Side-chain replacements in a minibinder against a Nitrospirota M23 peptidase domain

The binder covers a surface of the peptidase M23 domain-containing protein from Nitrospirota that comprises one face of a helix, several strands and the adjoining loops. All structures and binding effects described here are computed, and none is measured in the laboratory.

Target sequence: MLARVRSEKVMYVKAVEELEKSAQRIEGLIREFEARRKASASARTAPAGEGLARLKGRLGWPTEGDVVALFGRQKHPKFETYVQRKGIEIRAGHGTVIRSVSDGVVAFADWMRGYGLLAIVDHGEGFFSLYAHASKLLVGVGDSVRGHQPIGEIGDTGLTGESTLYFELRQGGEALDPLAWLVRRR

Starting binder sequence: NEKKEAFKEFLKEMKKDFEKFMEFVKEMDDADEVELEVVSFLVFQKDYIFQQFMESGKEPDEETVEYLAEALKQFEEFRDALREFLKEKKARQ

Predicted structure:
Amino acid sequence: MLARVRSEKVMYVKAVEELEKSAQRIEGLIREFEARRKASASARTAPAGEGLARLKGRLGWPTEGDVVALFGRQKHPKFETYVQRKGIEIRAGHGTVIRSVSDGVVAFADWMRGYGLLAIVDHGEGFFSLYAHASKLLVGVGDSVRGHQPIGEIGDTGLTGESTLYFELRQGGEALDPLAWLVRRR
Amino acid sequence: NEKKEAFKEFLKEMKKDFEKFMEFVKEMDDADEVELEVVSFLVFQKDYIFQQFMESGKEPDEETVEYLAEALKQFEEFRDALREFLKEKKARQ
Repeated sequence: MLARVRSEKVMYVKAVEELEKSAQRIEGLIREFEARRKASASARTAPAGEGLARLKGRLGWPTEGDVVALFGRQKHPKFETYVQRKGIEIRAGHGTVIRSVSDGVVAFADWMRGYGLLAIVDHGEGFFSLYAHASKLLVGVGDSVRGHQPIGEIGDTGLTGESTLYFELRQGGEALDPLAWLVRRR
Repeated sequence: NEKKEAFKEFLKEMKKDFEKFMEFVKEMDDADEVELEVVSFLVFQKDYIFQQFMESGKEPDEETVEYLAEALKQFEEFRDALREFLKEKKARQ
């Protein structure tokens, strides 16, 4: 019993440390894609396309379901505890389709500790979207995707083991509140 | 040390929060609303636990590791209790 408990403790601590490394890895990937796009834009005079910025407040949802975790500094409505989040979580059934929120190119599509099965889509103009906790990905790195195209299925591969999509939206490495971008549901 | 006492208080508060939350959901009628509240609570509690321990140090000592493991064990016990309650709630509908 004690040996098993000690082994489980080591596993949990290592998982926490890997979460910090995963967050740093995502930050690094975004910086690298920004640097590559900036260098490419320098070499070519490409017109600005219709940008994701025009879709603020009108972006299509990445999946169906109910929001169960909000972006930013959140106080629990009944307790004196706070969390800080870079994205939202959406509760839906296991296997529910995940869709890209806009046109883009897949920048990452693999397992990442703390995030489970993760896809990252580069939408241009510094915008990236992250889709985690998937049970399955339907796309790979380098694939072009259209808005609303299926890119994966909701799973329970995140740390809670609940069936949710973890979703982030970022610009220039800065996390944005997805609910300020997604079309209102009423 | 000060970190050790903070972790003890954190564990006490986890238990109080769970008991308060259980009383809250016992008074709700709609099983679908109960389910969303339970999932939201579990996600919040897990995020809170990990944030507390990530903020406490870069290289945790053995005592910190023990408190983290106890916090996660309590979380799993609370999760299992809430999932069982939810099953019973859905069965009565």

Binder helix 1 lies against the target loop bearing K78 and F79, helix 2 crosses the strands, and helix 3 meets the target helix around Y12 and the loop around E162. Each design modifies the current lead, initially the starting binder, and is compared with it.

Design 1. F44M replaces a helix 2 ring that nestles among target K75, H76, T81, Y82 and V83. With F44M, predicted binding comes out far weaker than for the current lead. No reliable pose emerges, suggesting that a flexible chain cannot substitute for the flat ring.

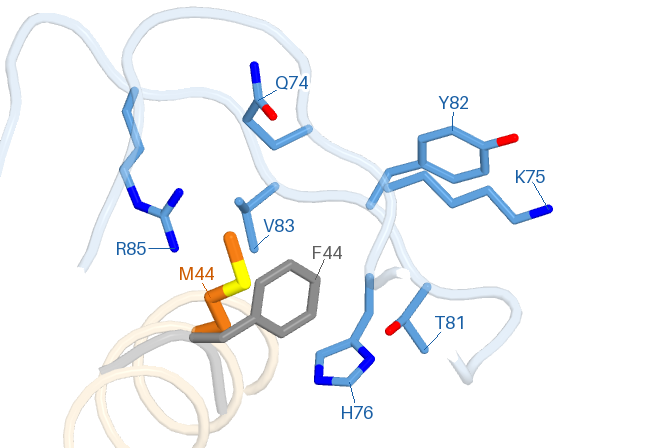
F44M overlaid on the earlier pose near target H76, Y82 and V83, with the old side chain gray, the new one orange and target residues blue. Each close-up shows one of several predicted models, with close polar atoms joined by dashes; the text counts only contacts that most of the models share.

Design 2. F24Y/M54E alters a helix 1 contact with target K78 and a helix 2 contact with target V16 and E20. The pair produces tighter predicted binding, and this design becomes the current lead. Y24 still rests on target K78, while E54 forms a salt bridge with target K86. The charge pair plausibly helps, but neither replacement is tested alone.

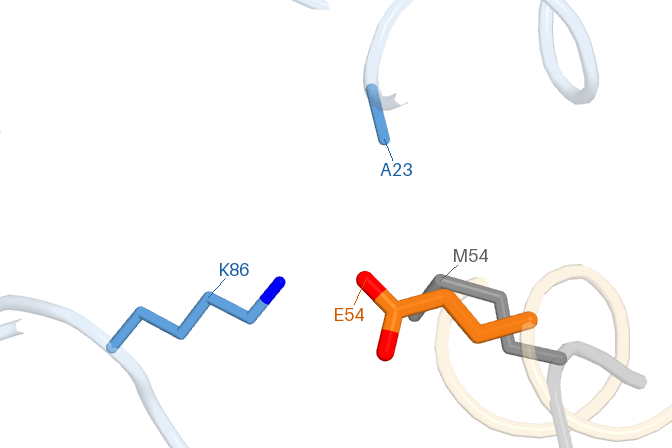
M54E near target A23 and K86, with the old binder overlaid on the new pose.

Design 3. F44H changes the ring enclosed by target K75, H76 and T81 through V83. The prediction flags a large affinity loss. The binder cannot be placed with confidence, probably because histidine, though aromatic, is too small and polar for this site.

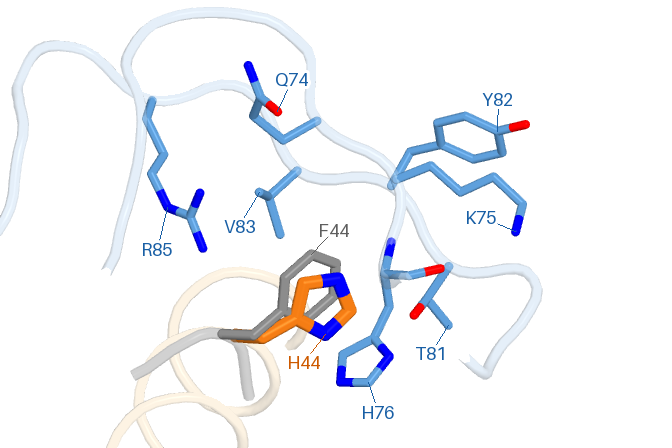
F44H overlaid on the earlier pose near target H76, Y82 and V83.

Design 4. D17M/R83Q replaces a helix 1 aspartate touching target F79 and a helix 3 arginine that bonds to the target G161 backbone and pairs with E162. The swap is expected to leave a much weaker binder. M17 still touches target F79, but Q83 offers only a hydrogen bond to target E162. The lost salt bridge is a likely cause, although D17M may contribute.

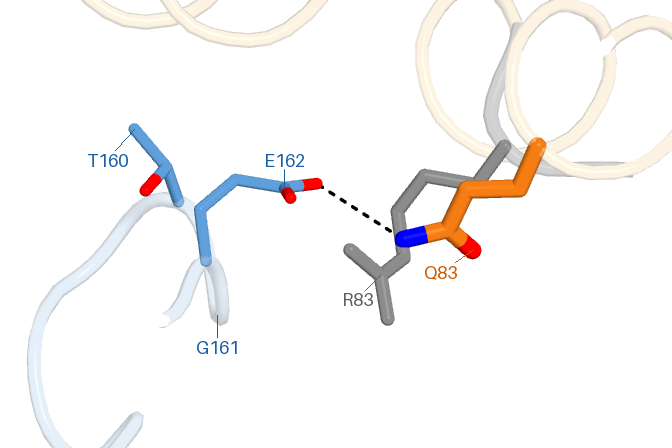
R83Q beside target T160, G161 and E162.

Design 5. L68V shortens a helix 3 side chain lying against target V16. Once it is in the sequence, modelled affinity is lower. Valine keeps that contact, but its shorter reach and poorer helix propensity may loosen the fit.

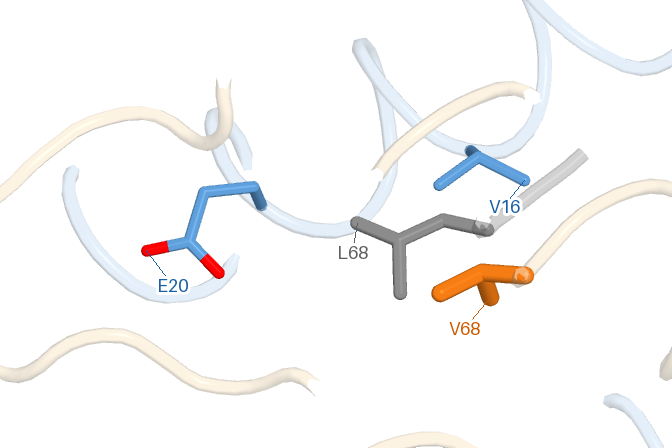
L68V beside target V16 and E20.

Design 6. Y24D replaces the helix 1 ring resting on target K78. Computed binding comes out far weaker than for the current lead. No dependable pose remains, although aspartate could in principle pair with lysine, so the position seems to need a broad surface against the lysine's hydrocarbon stem.

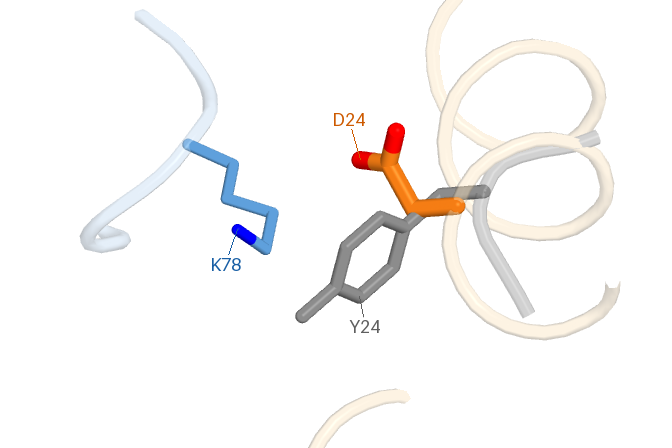
Y24D overlaid on the earlier pose beside target K78.

Design 7. A69E changes a helix 3 alanine that touches target Y12 and V13. The result is much weaker predicted binding. The complex has no well-defined arrangement, presumably because a long, charged side chain fits poorly against this hydrophobic helix face.

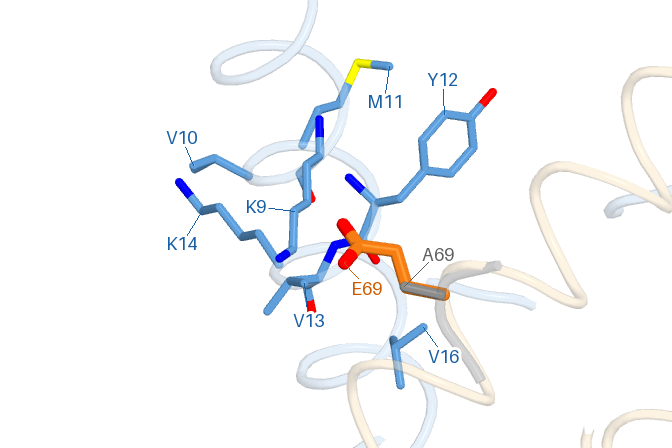
A69E overlaid on the earlier pose near target Y12, V13 and V16.

Design 8. Y48F/F53S alters two helix 2 rings, the first against target T81 and V83, the second against target V16, L19 and E20. The prediction points to an affinity loss. F48 retains both partners, whereas S53 reaches only target E20, with which it hydrogen bonds. Lost hydrophobic packing at position 53 is the likelier explanation, though the replacements are not separated.

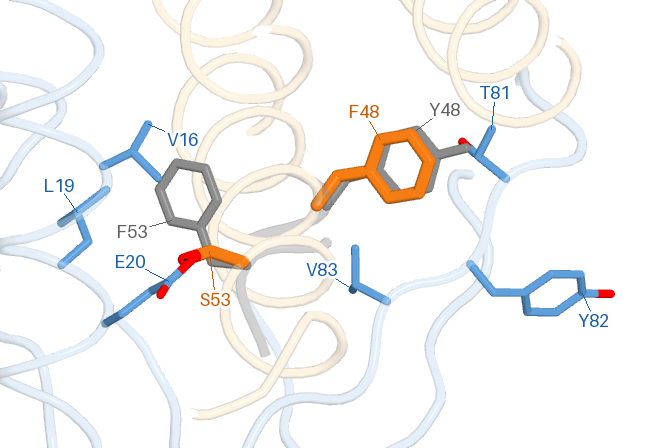
Y48F/F53S with target V16, L19, E20, T81 and V83.

Design 9. Q51N shortens a helix 2 amide that touches target V83 and bonds to the backbone of target Y82 and Q84. Swapping it in is predicted to leave a weaker binder. N51 loses the bond to target Y82, and binder F21, L42 and F53 lose contact with target F79, T160 and V16, respectively. These wider shifts may account for the decline.

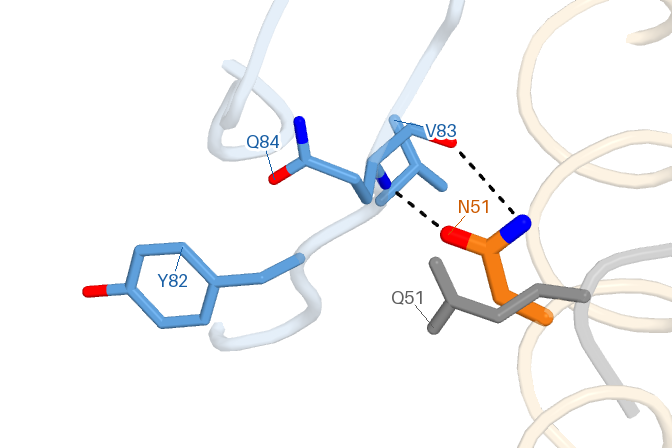
Q51N beside target Y82, V83 and Q84.

Design 10. E35H replaces a helix 2 glutamate that pairs with target R91 but also lies near the like charge of target E162. With histidine in place, predicted affinity is higher, and this design becomes the current lead. H35 hydrogen bonds to both residues, so relief of repulsion probably outweighs the lost salt bridge.

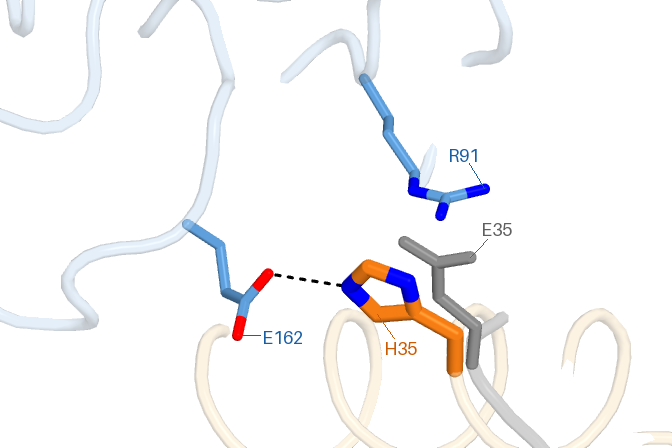
E35H beside target R91 and E162.

Design 11. R79Y replaces a helix 3 arginine that bonds to the target L159 backbone and lies against T160. Modelled binding comes out far weaker than for the current lead. Tyrosine only grazes target T160 and G161, suggesting that a rigid ring cannot reproduce arginine's reach to the backbone.

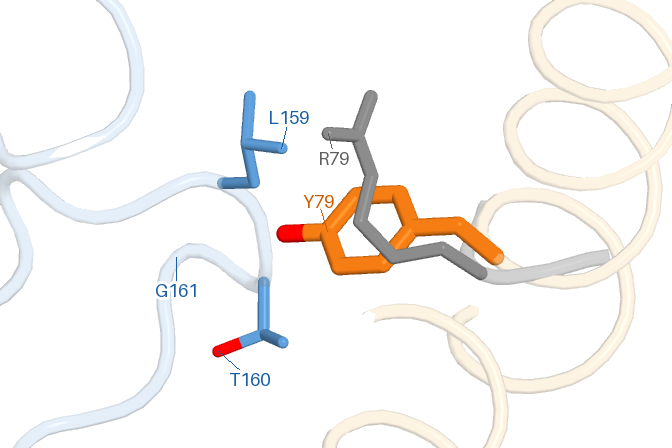
R79Y beside target L159, T160 and G161.

Design 12. Y48M changes the helix 2 ring spanning target T81 and V83. It produces much weaker computed binding. M48 touches only target V83, and binder F44 loses target K75 and Y82. A ring here may both cover the target and brace F44.

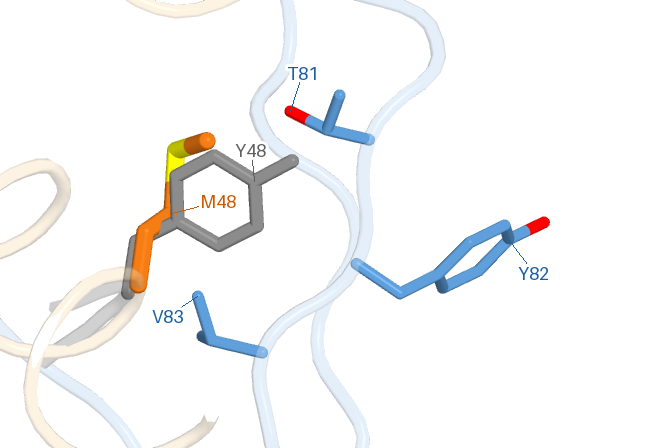
Y48M beside target T81, Y82 and V83.

Design 13. P60E/R83V replaces a loop proline that brushes target E20 and the arginine that engages target G161 and E162. The calculation flags a large affinity loss. No trustworthy pose is found. Valine cannot make arginine's polar bonds, and glutamate may repel target E20 or loosen the binder loop, so either could be responsible.

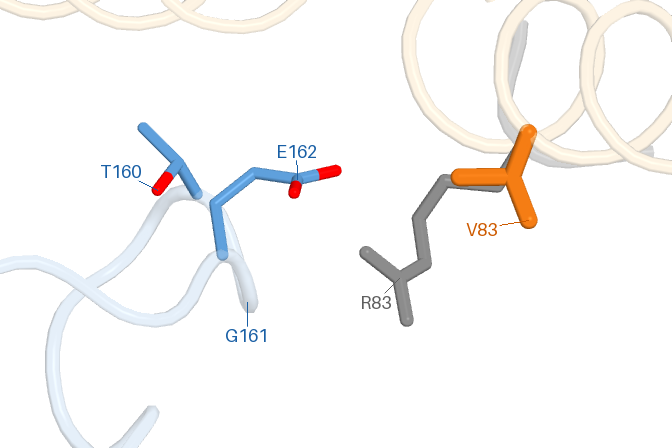
R83V beside target T160, G161 and E162.

Design 14. K73P replaces a helix 3 lysine lying along target Y12. The swap is expected to leave a far weaker binder. Its placement becomes uncertain, most likely because proline lacks a backbone amide hydrogen and disrupts the helix.

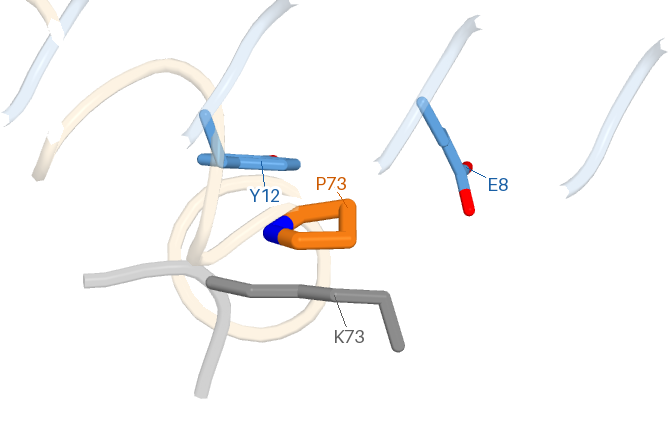
K73P overlaid on the earlier pose near target E8 and Y12.

Design 15. Q51N, now alongside H35, again replaces the glutamine that contacts target Y82, V83 and Q84. Once it is in this sequence, predicted affinity is higher, and the design becomes the current lead. N51 again gives up target Y82, but it adds packing against target Q84 to its backbone bond there, and no contacts are lost elsewhere. The contrast with design 9 suggests a dependence on context, though the contacts do not show how H35 would cause it.

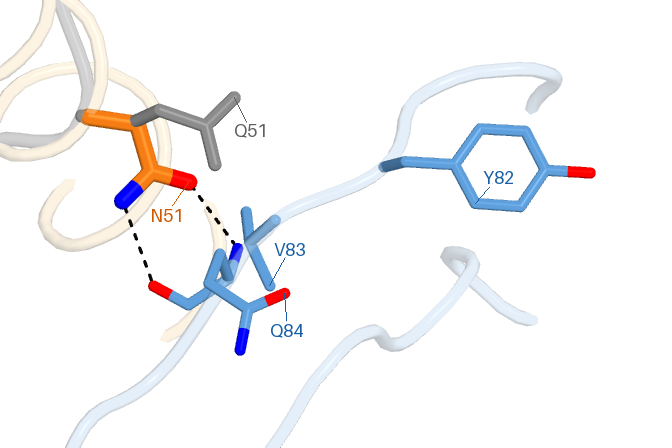
Q51N beside target Y82, V83 and Q84.

Design 16. D17M/F44H changes the aspartate on target F79 and the ring among target K75, H76 and T81 through V83. Predicted binding comes out far weaker than for the current lead. As with F44H alone, no reliable pose results, so that replacement may suffice to explain the loss.

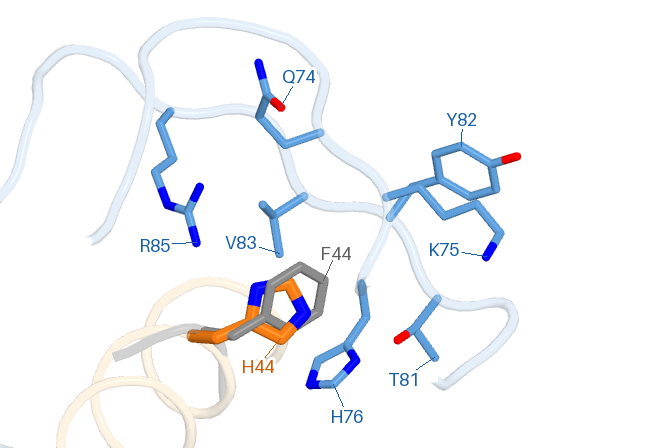
F44H overlaid on the earlier pose near target H76, Y82 and V83.

Design 17. E13V/R79K alters a helix 1 contact with target T81 and the arginine at target L159 and T160. It produces essentially unaltered predicted binding and is not carried forward. Binder V13 still touches target T81, and K79 preserves both of arginine's contacts. Together with design 11, this suggests that position 79 needs a long, flexible, positively charged donor.

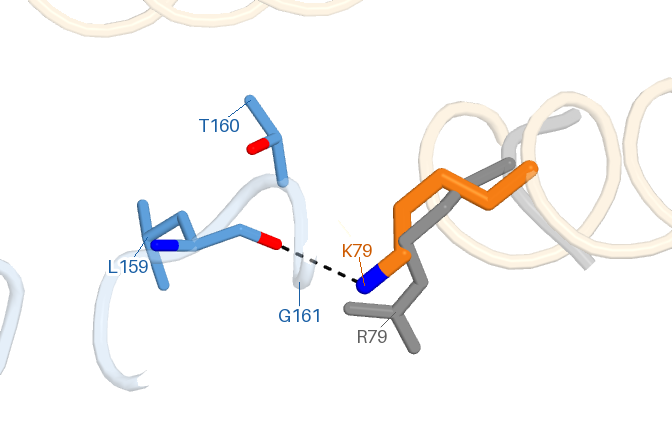
R79K beside target L159, T160 and G161.

The best design overall is design 15, which carries F24Y/E35H/Q51N/M54E. It has a confidently modelled interface and is predicted to bind far better than the starting binder.

Final binder sequence: NEKKEAFKEFLKEMKKDFEKFMEYVKEMDDADEVHLEVVSFLVFQKDYIFNQFEESGKEPDEETVEYLAEALKQFEEFRDALREFLKEKKARQ

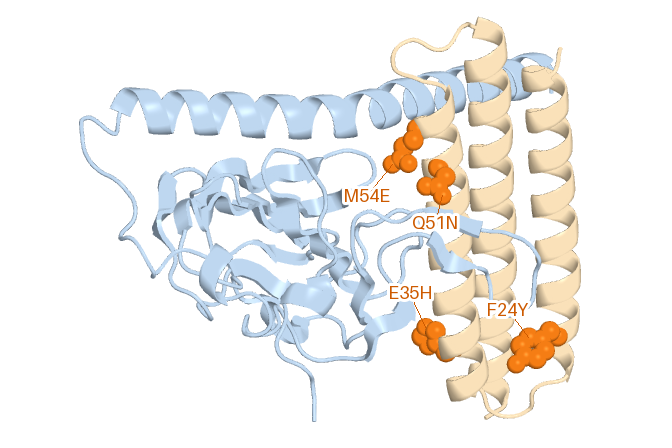
The final complex, with the target pale blue, the binder pale orange and side chains that differ from the start as orange spheres.

The predictions favor aromatic packing along target residues 75 to 83, supplied by binder F44 and rings at positions 24 and 48. Against the target helix, they favor leucine at 68, a small alanine at 69 and probably a large hydrophobic residue at 53.

At the target loop from L159 to E162, they favor arginine or lysine at binder position 79, probably arginine at 83, and histidine over glutamate at 35. Glutamate at 54, facing target K86, is favored together with Y24, while asparagine at 51 helps only in the design carrying H35. The predictions argue against methionine in place of the rings at 44 and 48, histidine at 44, acidic residues at 24 or 69, and proline within helix 3.